Interviewer: The target is UPF0235 protein ENW23_15990, from Verrucomicrobiota.

Target sequence: MARVDGRRTFLERSFQTIATMNPAWLNPSSDFVTISIKVQPRAAQNAVRDTGGPELHVRLTAPPVDNEANVELVRFFAKLLDCPRNSIQIRRGHSSRHKVVEIRGLTPDLIVNRLLANKD

Starting minibinder: SEDEYEDTIRFIERLGKGNEDFVYYLLYKLRKPRIRRYLREEYGDDAEDIIELMREMLRELLRRLRRRRRQQ

Predicted starting complex, target first:
């Protein structure tokens, strides 16, 4: 029973709700956005996969040695996001497969669109 | 009505602060199973018609934003 004329508040509420349903792995802040990721090293190719869970899955070709995966991660995200590498920092988990990545200078909408564009 | 259709487009525009990327993001979200499931719970058998209407409104807003950008 969907009508535009008699159901304005329903549609406006629906748009409001879906706009606020950020991926579970994305947390906006006033100055930056953080994303929670799980890294799988030694993959055949770099890739991003959204499982719908609390962490964005990121496959990297780099071996699981400390700095190599981190450098490759920043380079990969900078390429996907079309932004300078210095806009991207690993905030937590430098030595863990579970990382929190900080991104400055991009909106949540743009980040999600660019990270997941190749999925569609 | 046309007034309510127009009011909803203006609401979406305010929600996204006039940003075209916000509109692209909502179009992307309307394809996602989690979002479509939410809309099915809200609208029942009407959900697919509602999704199509929402997409039309988003496309119309996108057209308006592109026109204004070119005129500035």
């Amino acid at each position: 029973m969907a009508r535009v004329d008699g159901r304005r508040t329903f549609l406006e509420r629906s748009f409001q709700t879906i706009a606020t349903m950020n991926p579970a792995w994305l947390n906006p802040s006033s100055d930056f956005v953080t994303i929670s990721i799980k890294v799988q090293p030694r993959a055949a190719q770099n890739a991003v996969r959204d499982t719908g869970g609390p962490e964005l899955h990121v496959r990297l070709t780099a071996p699981p040695v400390d700095n190599e995966a981190n450098v490759e991660l920043v380079r990969f995200f900078a390429k996907l996001l079309d932004c300078p590498r210095n806009s991207i920092q690993i905030r937590r988990g430098h030595s863990s497969r579970h990382k929190v990545v900080e991104i400055r200078g991009l909106t949540p909408d743009l980040i999600v669109n660019r990270l997941l564009a190749n999925k569609d | 009505s046309e007034d309510e259709y127009e009011d909803t487009i203006r609401f979406i525009e305010r929600l996204g602060k006039g940003n075209e990327d916000f509109v692209y993001y909502l179009l992307y979200k309307l394809r996602k199973p989690r979002i479509r499931r939410y809309l099915r719970e809200e609208y029942g058998d009407d959900a697919e018609d509602i999704i199509e209407l929402m997409r039309e409104m988003l496309r119309e807003l996108l057209r308006r934003l592109r026109r204004r950008r070119r005129q500035q």

Designer: Every structure and outcome here is a computer prediction, with no binding measured.

Interviewer: The first step changes the binder with E4R, F11V, L26W and R34Q. Say whether that raises predicted binding.

Designer: It doesn't; it lowers it. W26, in helix 2, adds target F15 to the leucine's contacts with I18 and A19, and R4 makes a backbone hydrogen bond with target R8. But binder D7 loses its salt bridge to R8, and binder F22 and L30 lose hydrophobic contacts, perhaps because the tryptophan crowds them. The starting design stays the template.

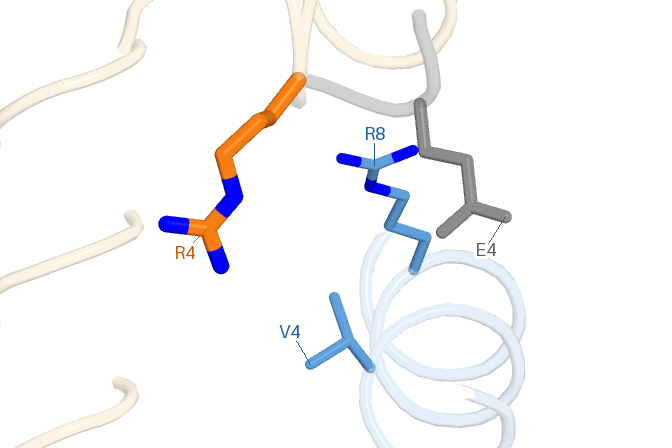
E4R near target V4 and R8, with the old side chain gray, the new one orange and target residues blue. These views use one predicted model apiece and draw its polar contacts as dashes; the discussion ignores those that don't recur across predictions.

Interviewer: Is the Y25R, R31K, Y43L, M54Y variant predicted to bind more strongly than the template?

Designer: No, more weakly, and it cannot be placed reliably on the target. In the template, Y25 lies against target D109 and V112, M54 meets target F15, and Y43 hydrogen-bonds to target S14 and the F10 backbone. Leucine cannot make those bonds, though any of the changes could be responsible.

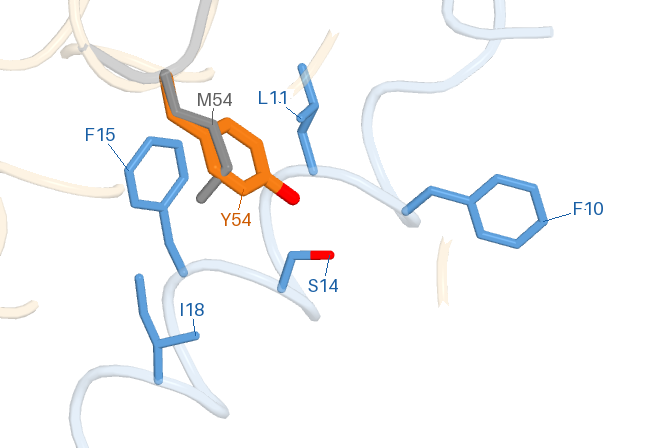
M54Y beside target L11, S14, F15 and I18.

Interviewer: Do K29F, D46M, M54V and M57W improve predicted binding?

Designer: No, they make it far worse, with no dependable docking. Phenylalanine cannot reproduce the hydrogen bonds from binder K29 to the backbone of target I18 and M21. In helix 4, valine shortens the side chain facing target F15, while tryptophan adds bulk nearby. Either might spoil the fit.

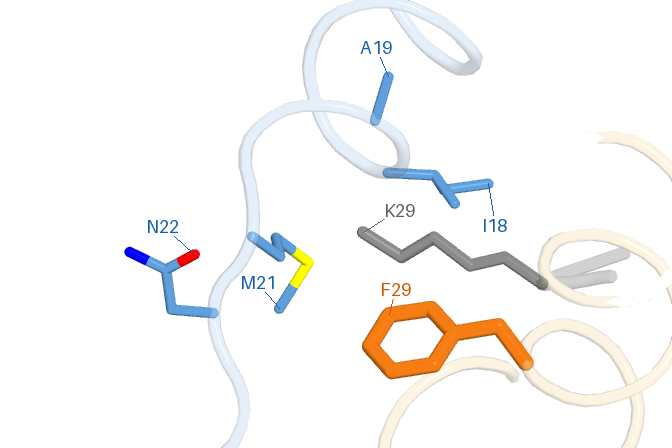
K29F beside target I18, A19, M21 and N22.

Interviewer: Is the F11L, R34K, L53V, M54F variant expected to bind less well than the template?

Designer: Yes, weaker binding is predicted, and the placement is uncertain. These look conservative, but binder F11 loses the ring that rests against target E12, and flexible M54 becomes a rigid aromatic. I suspect that shape matters near target F15 as well as hydrophobicity.

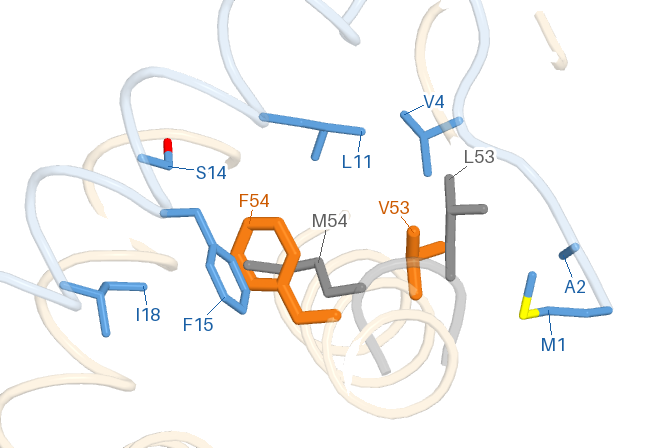
M54F and L53V near target V4, L11, F15 and I18.

Interviewer: Do L15M, E42R, Y43H and M54K undermine what the template does well?

Designer: Yes, predicted binding falls, and no trustworthy complex emerges. Binder E42 forms a salt bridge with target R13, which an arginine would tend to repel. M54K also puts a charge where the template meets the nonpolar ring of target F15, a plausible further cost.

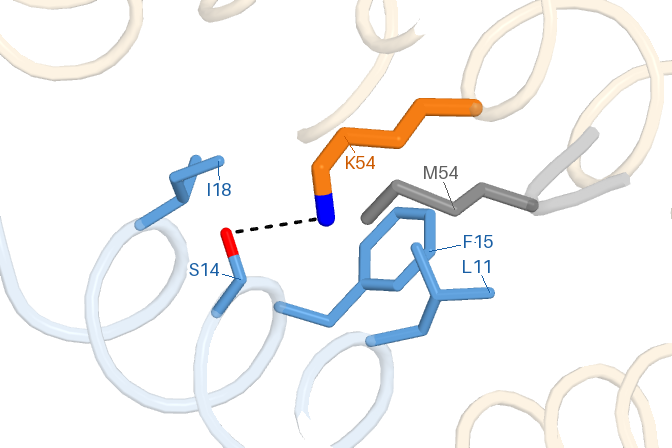
M54K beside target L11, S14, F15 and I18.

Interviewer: What do F11N, F22A, I35F and Y43T do to predicted affinity?

Designer: They lower it, leaving the binding mode unresolved. The binder gives up rings that touch target E12, A19, D109 and F10, while I35, in helix 3, grows bulkier against target I18 and M21. Lost surface and crowding are both possible causes.

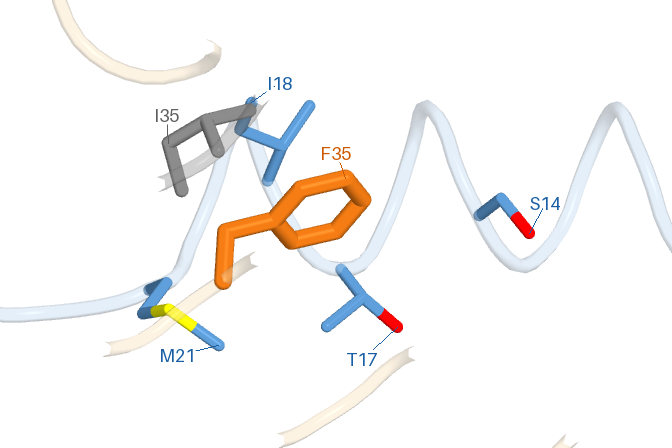
I35F beside target S14, T17, I18 and M21.

Interviewer: Say whether I9V, Y24R, I35V and M57I raise predicted binding.

Designer: They do. The smaller V35 still touches target I18 and M21, R24 newly grazes target N113, I57 only brushes the target, and V9 stays off it. Elsewhere, binder L39 reaches target I18, and binder D21 gains a backbone hydrogen bond with N113. The helices may settle better, though no single change can be credited. This becomes the template.

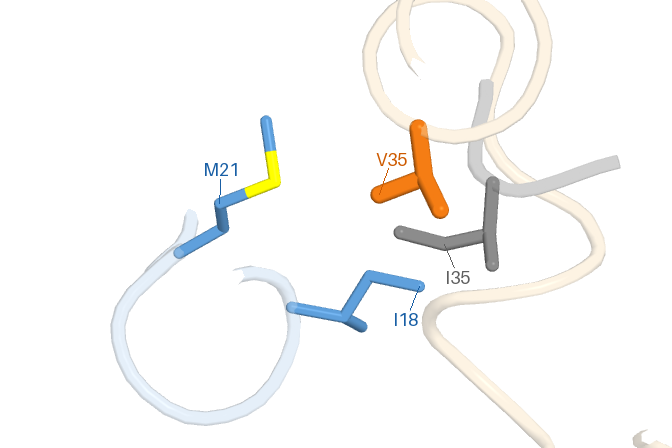
I35V beside target I18 and M21.

Interviewer: Is the S1D, I12L, R24Y, L39F variant a stronger predicted binder?

Designer: No, far weaker. Binder position 1 loses its backbone hydrogen bond with target D5, and restoring Y24 removes the light touch on target N113. L12 keeps target F15, and F39 adds target S14 to I18, but the binder shifts. The larger ring may push it out of position.

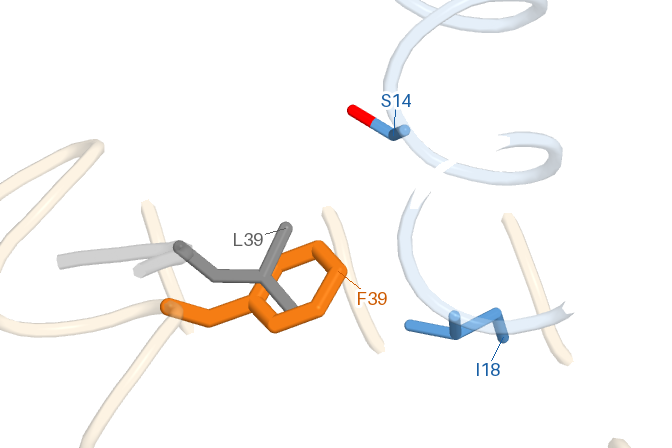
L39F beside target S14 and I18.

Interviewer: Do S1K, Y25S, Y28V and K29V improve modelled binding?

Designer: No, they make it much worse. In the template's helix 2, Y25 covers target P23, D109 and V112, while Y28 covers target V112 and L116 and hydrogen-bonds to D50. Now the binder moves: S25 bonds to the target G52 backbone instead, V28 loses steady contact, and V29 cannot make the lysine's hydrogen bonds. These short side chains probably leave the patch underfilled.

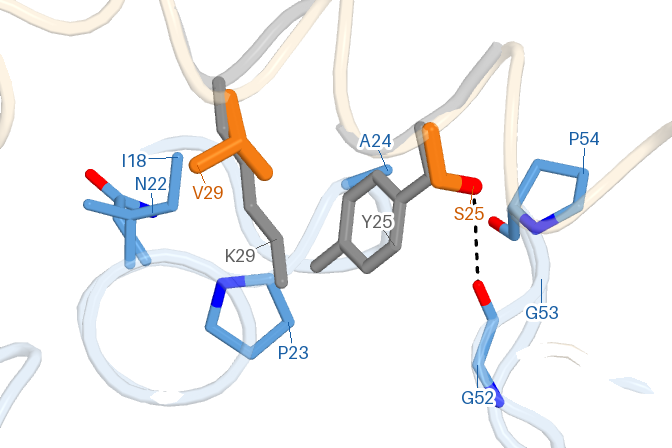
Y25S and K29V near target I18, N22, P23 and G52.

Interviewer: Is the S1H, L15Q, Y38Q, I50D variant predicted to bind less well than the template?

Designer: Yes, far weaker binding is predicted, with no reliable docking. Binder L15 sits against target F15 and Q16, and Y38 against target T17 and I18. Glutamines there, plus aspartate for I50, plausibly remove too much hydrophobic surface.

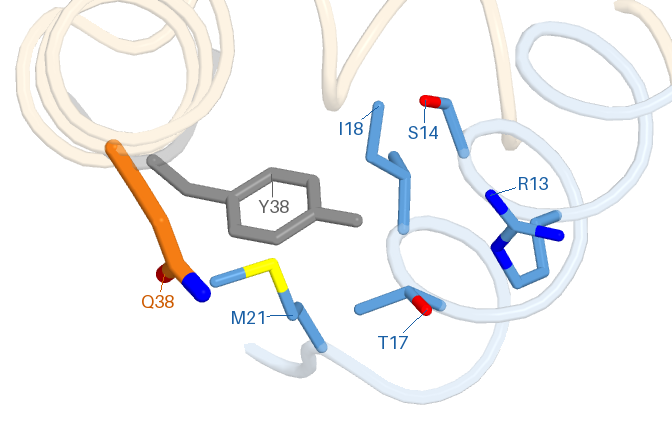
Y38Q beside target S14, T17, I18 and M21.

Interviewer: Do T8V, F11Y, L39V and Y43R undermine the template's hold?

Designer: In the prediction, yes. The binder shifts, with V8 fitting against target R8, L11 and F15, and Y11 hydrogen-bonding to target Q16. However, V39 no longer reaches target I18, and R43 touches target F10 without the tyrosine's hydrogen bonds. The losses in helix 3 seem to outweigh the gains in helix 1.

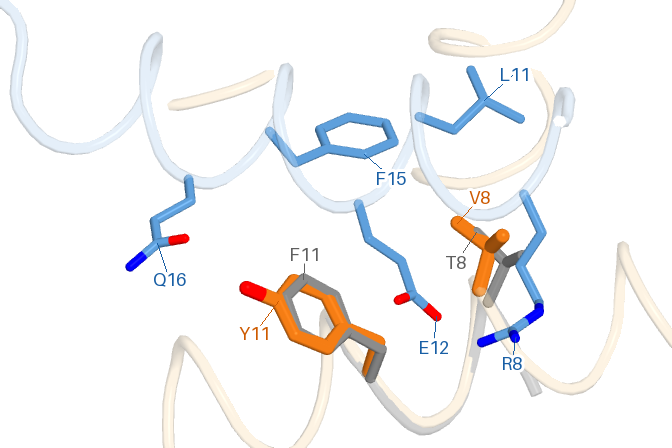
T8V and F11Y near target R8, L11, E12, F15 and Q16.

Interviewer: What do S1Q, L39F, Y43F and L53E do to computed affinity?

Designer: They lower it, although E53 gains a salt bridge with target R7 and F39 again touches target S14 and I18. F43 keeps its ring against target F10 but lacks the hydroxyl for bonding to S14 and the F10 backbone. That suggests the hydroxyl matters, though binder L15 also loses target F15.

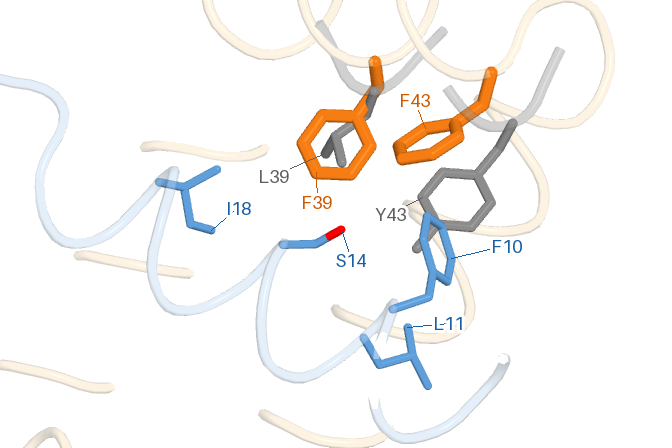
Y43F and L39F beside target F10, L11, S14 and I18.

Interviewer: Say whether D21S, R24E, K32Q and E56H raise predicted binding.

Designer: They don't; it is about flat, so the template stays. S21 adds a hydrogen bond to target D109 and keeps the backbone bond with N113. E24 grazes that asparagine as the arginine does, loop residue Q32 meets target P23, and H56 stays clear. These positions appear tolerant, unless the effects cancel.

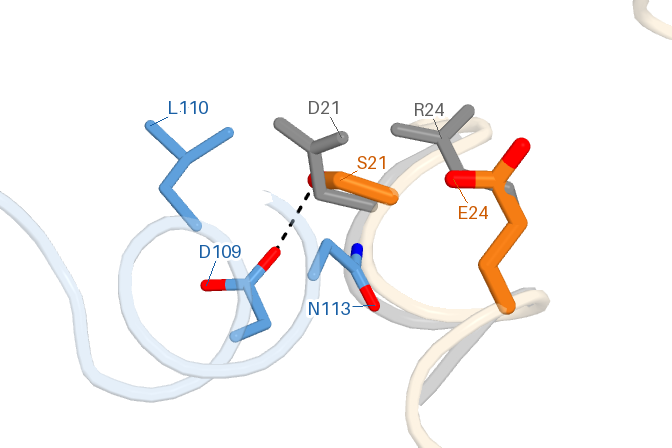
D21S and R24E near target D109, L110 and N113.

Interviewer: Is the Y5W, D7E, Y25R, R31A variant expected to be a stronger binder?

Designer: No, weaker. E7 preserves the salt bridge with target R8, but W5 and A31 make no steady contact. R25 only skims target N113 and L116, abandoning the tyrosine's place against P23, D109 and V112. Binder Y28 also loses V112, so this patch probably prefers a ring at binder position 25.

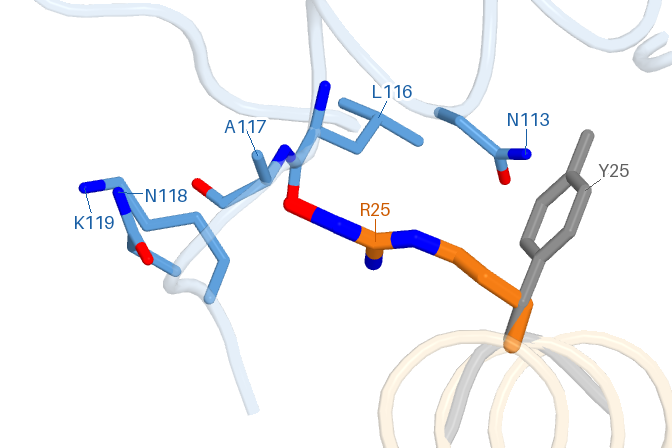
Y25R near target N113, L116, A117 and N118.

Interviewer: Do I12L, K32N, R34Y and E41Q improve predicted binding?

Designer: No, they make it worse. L12 retains target F15, N32 gains a hydrogen bond to target D50, and Y34 trades the arginine's bond to the target N22 backbone for contact along M21, N22 and P23. The binder shifts, but these contacts don't explain the decline.

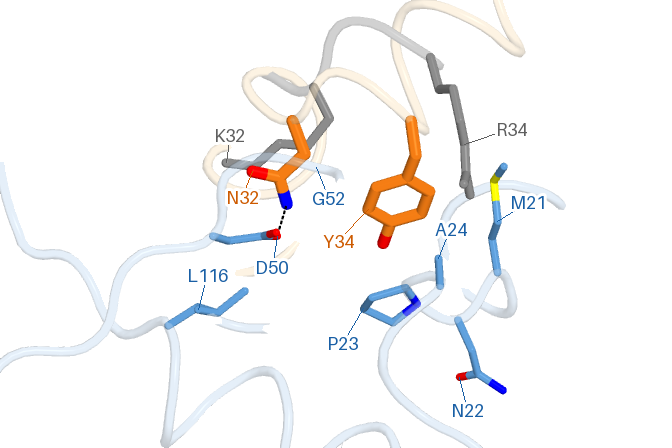
R34Y and K32N near target M21, N22, P23 and D50.

Interviewer: Is poorer binding expected with S1R, D21R, Y38T and Y43M?

Designer: Yes, that is the prediction. R21 touches target A117 but loses the backbone bond with N113. T38 meets target M21 instead of T17 and I18, and M43 keeps target F10 without any hydrogen bonding. Losing the helix 3 tyrosines is a likely contributor.

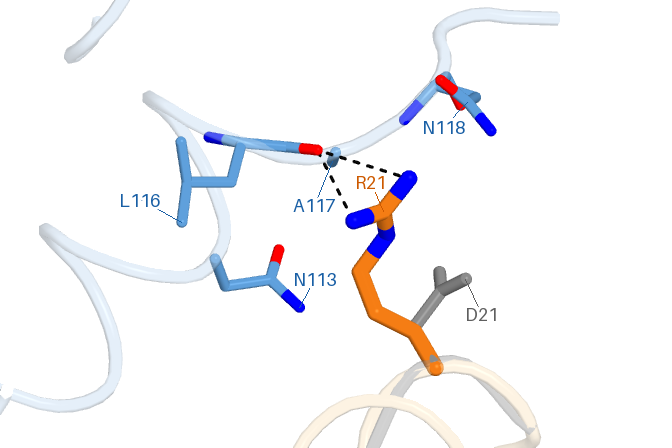
D21R near target N113, L116, A117 and N118.

Interviewer: Do K29M, K32Q, R34L and I57Y undermine what the template does well?

Designer: No, they build on it, with a large predicted gain. M29 gives up the lysine's hydrogen bonds to lie along the target loop at M21, N22 and P23. L34 likewise swaps a hydrogen bond for contact with target M21, while Q32 only brushes the target. Y57 reaches target L11, and binder Y25 and Y28 gain hydrogen bonds to the target's M21 backbone and W25, respectively. Nonpolar side chains plausibly suit the loop's methionine and proline, but the credit belongs to the set. This is the new template.

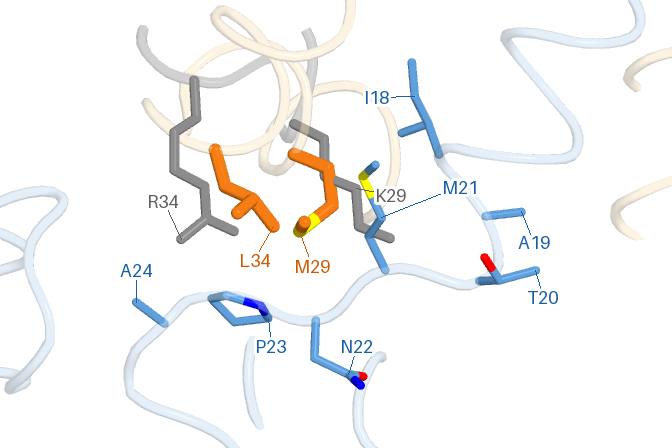
K29M and R34L beside target I18, M21, N22 and P23.

Interviewer: What do L15Q, D21V, L27F and L62M do to predicted affinity?

Designer: They lower it. V21 removes a negative charge near target D109 and contacts D109, L110 and N113, which looks favorable. But Q15 loses target F15, M62 loses target D120, and binder L26 lets go of target I18. F27 makes no steady contact. Thinner hydrophobic coverage of the target helix may be the larger effect.

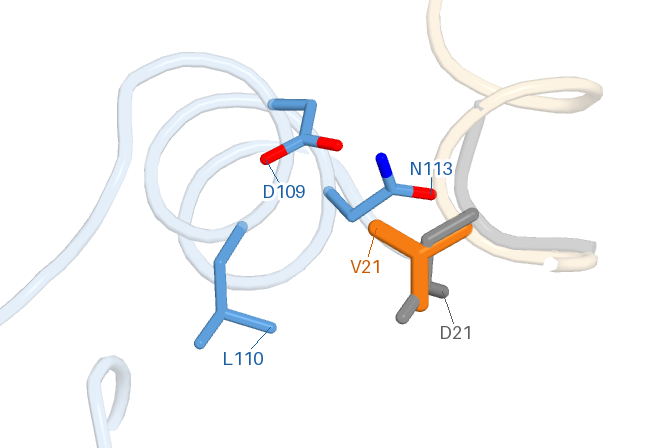
D21V beside target D109, L110 and N113.

Interviewer: Which design is best overall?

Designer: The template from the K29M step, with a confidently modelled interface and far better predicted binding than the start. It carries I9V, Y24R, K29M, K32Q, R34L, I35V and M57Y.

Final sequence: SEDEYEDTVRFIERLGKGNEDFVRYLLYMLRQPLVRRYLREEYGDDAEDIIELMREYLRELLRRLRRRRRQQ

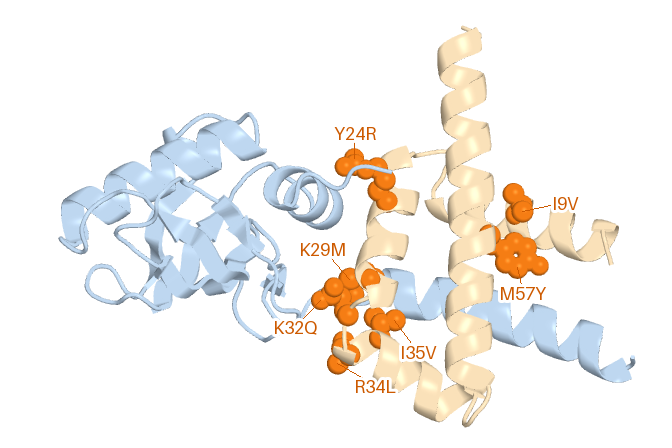
The final complex, with the target pale blue, the binder pale orange and side chains that differ from the start as orange spheres.

Interviewer: What does this target want from a binder?

Designer: The predictions favor hydrophobic coverage of the target helix bearing L11, F15 and I18. Binder I12, L15, M54 and L58 surround F15, with Y57 on L11 and F11 against E12 and Q16. Binder L26, V35, Y38 and L39 gather around I18. For the target loop from M21 to P23, they favor methionine at binder position 29 and leucine at 34.

They also favor tyrosines where a ring and a hydrogen bond can serve together: binder Y43 at target F10 and S14, and binder Y25 and Y28 between the target's M21 loop and its V112 and L116.

They disfavor variants that replace those tyrosines or M54, make L15 polar, or put phenylalanine or valine at binder position 29 or 39. Changes always come in groups here, so each preference is an inference, and an added hydrogen bond or salt bridge does not guarantee better predicted binding.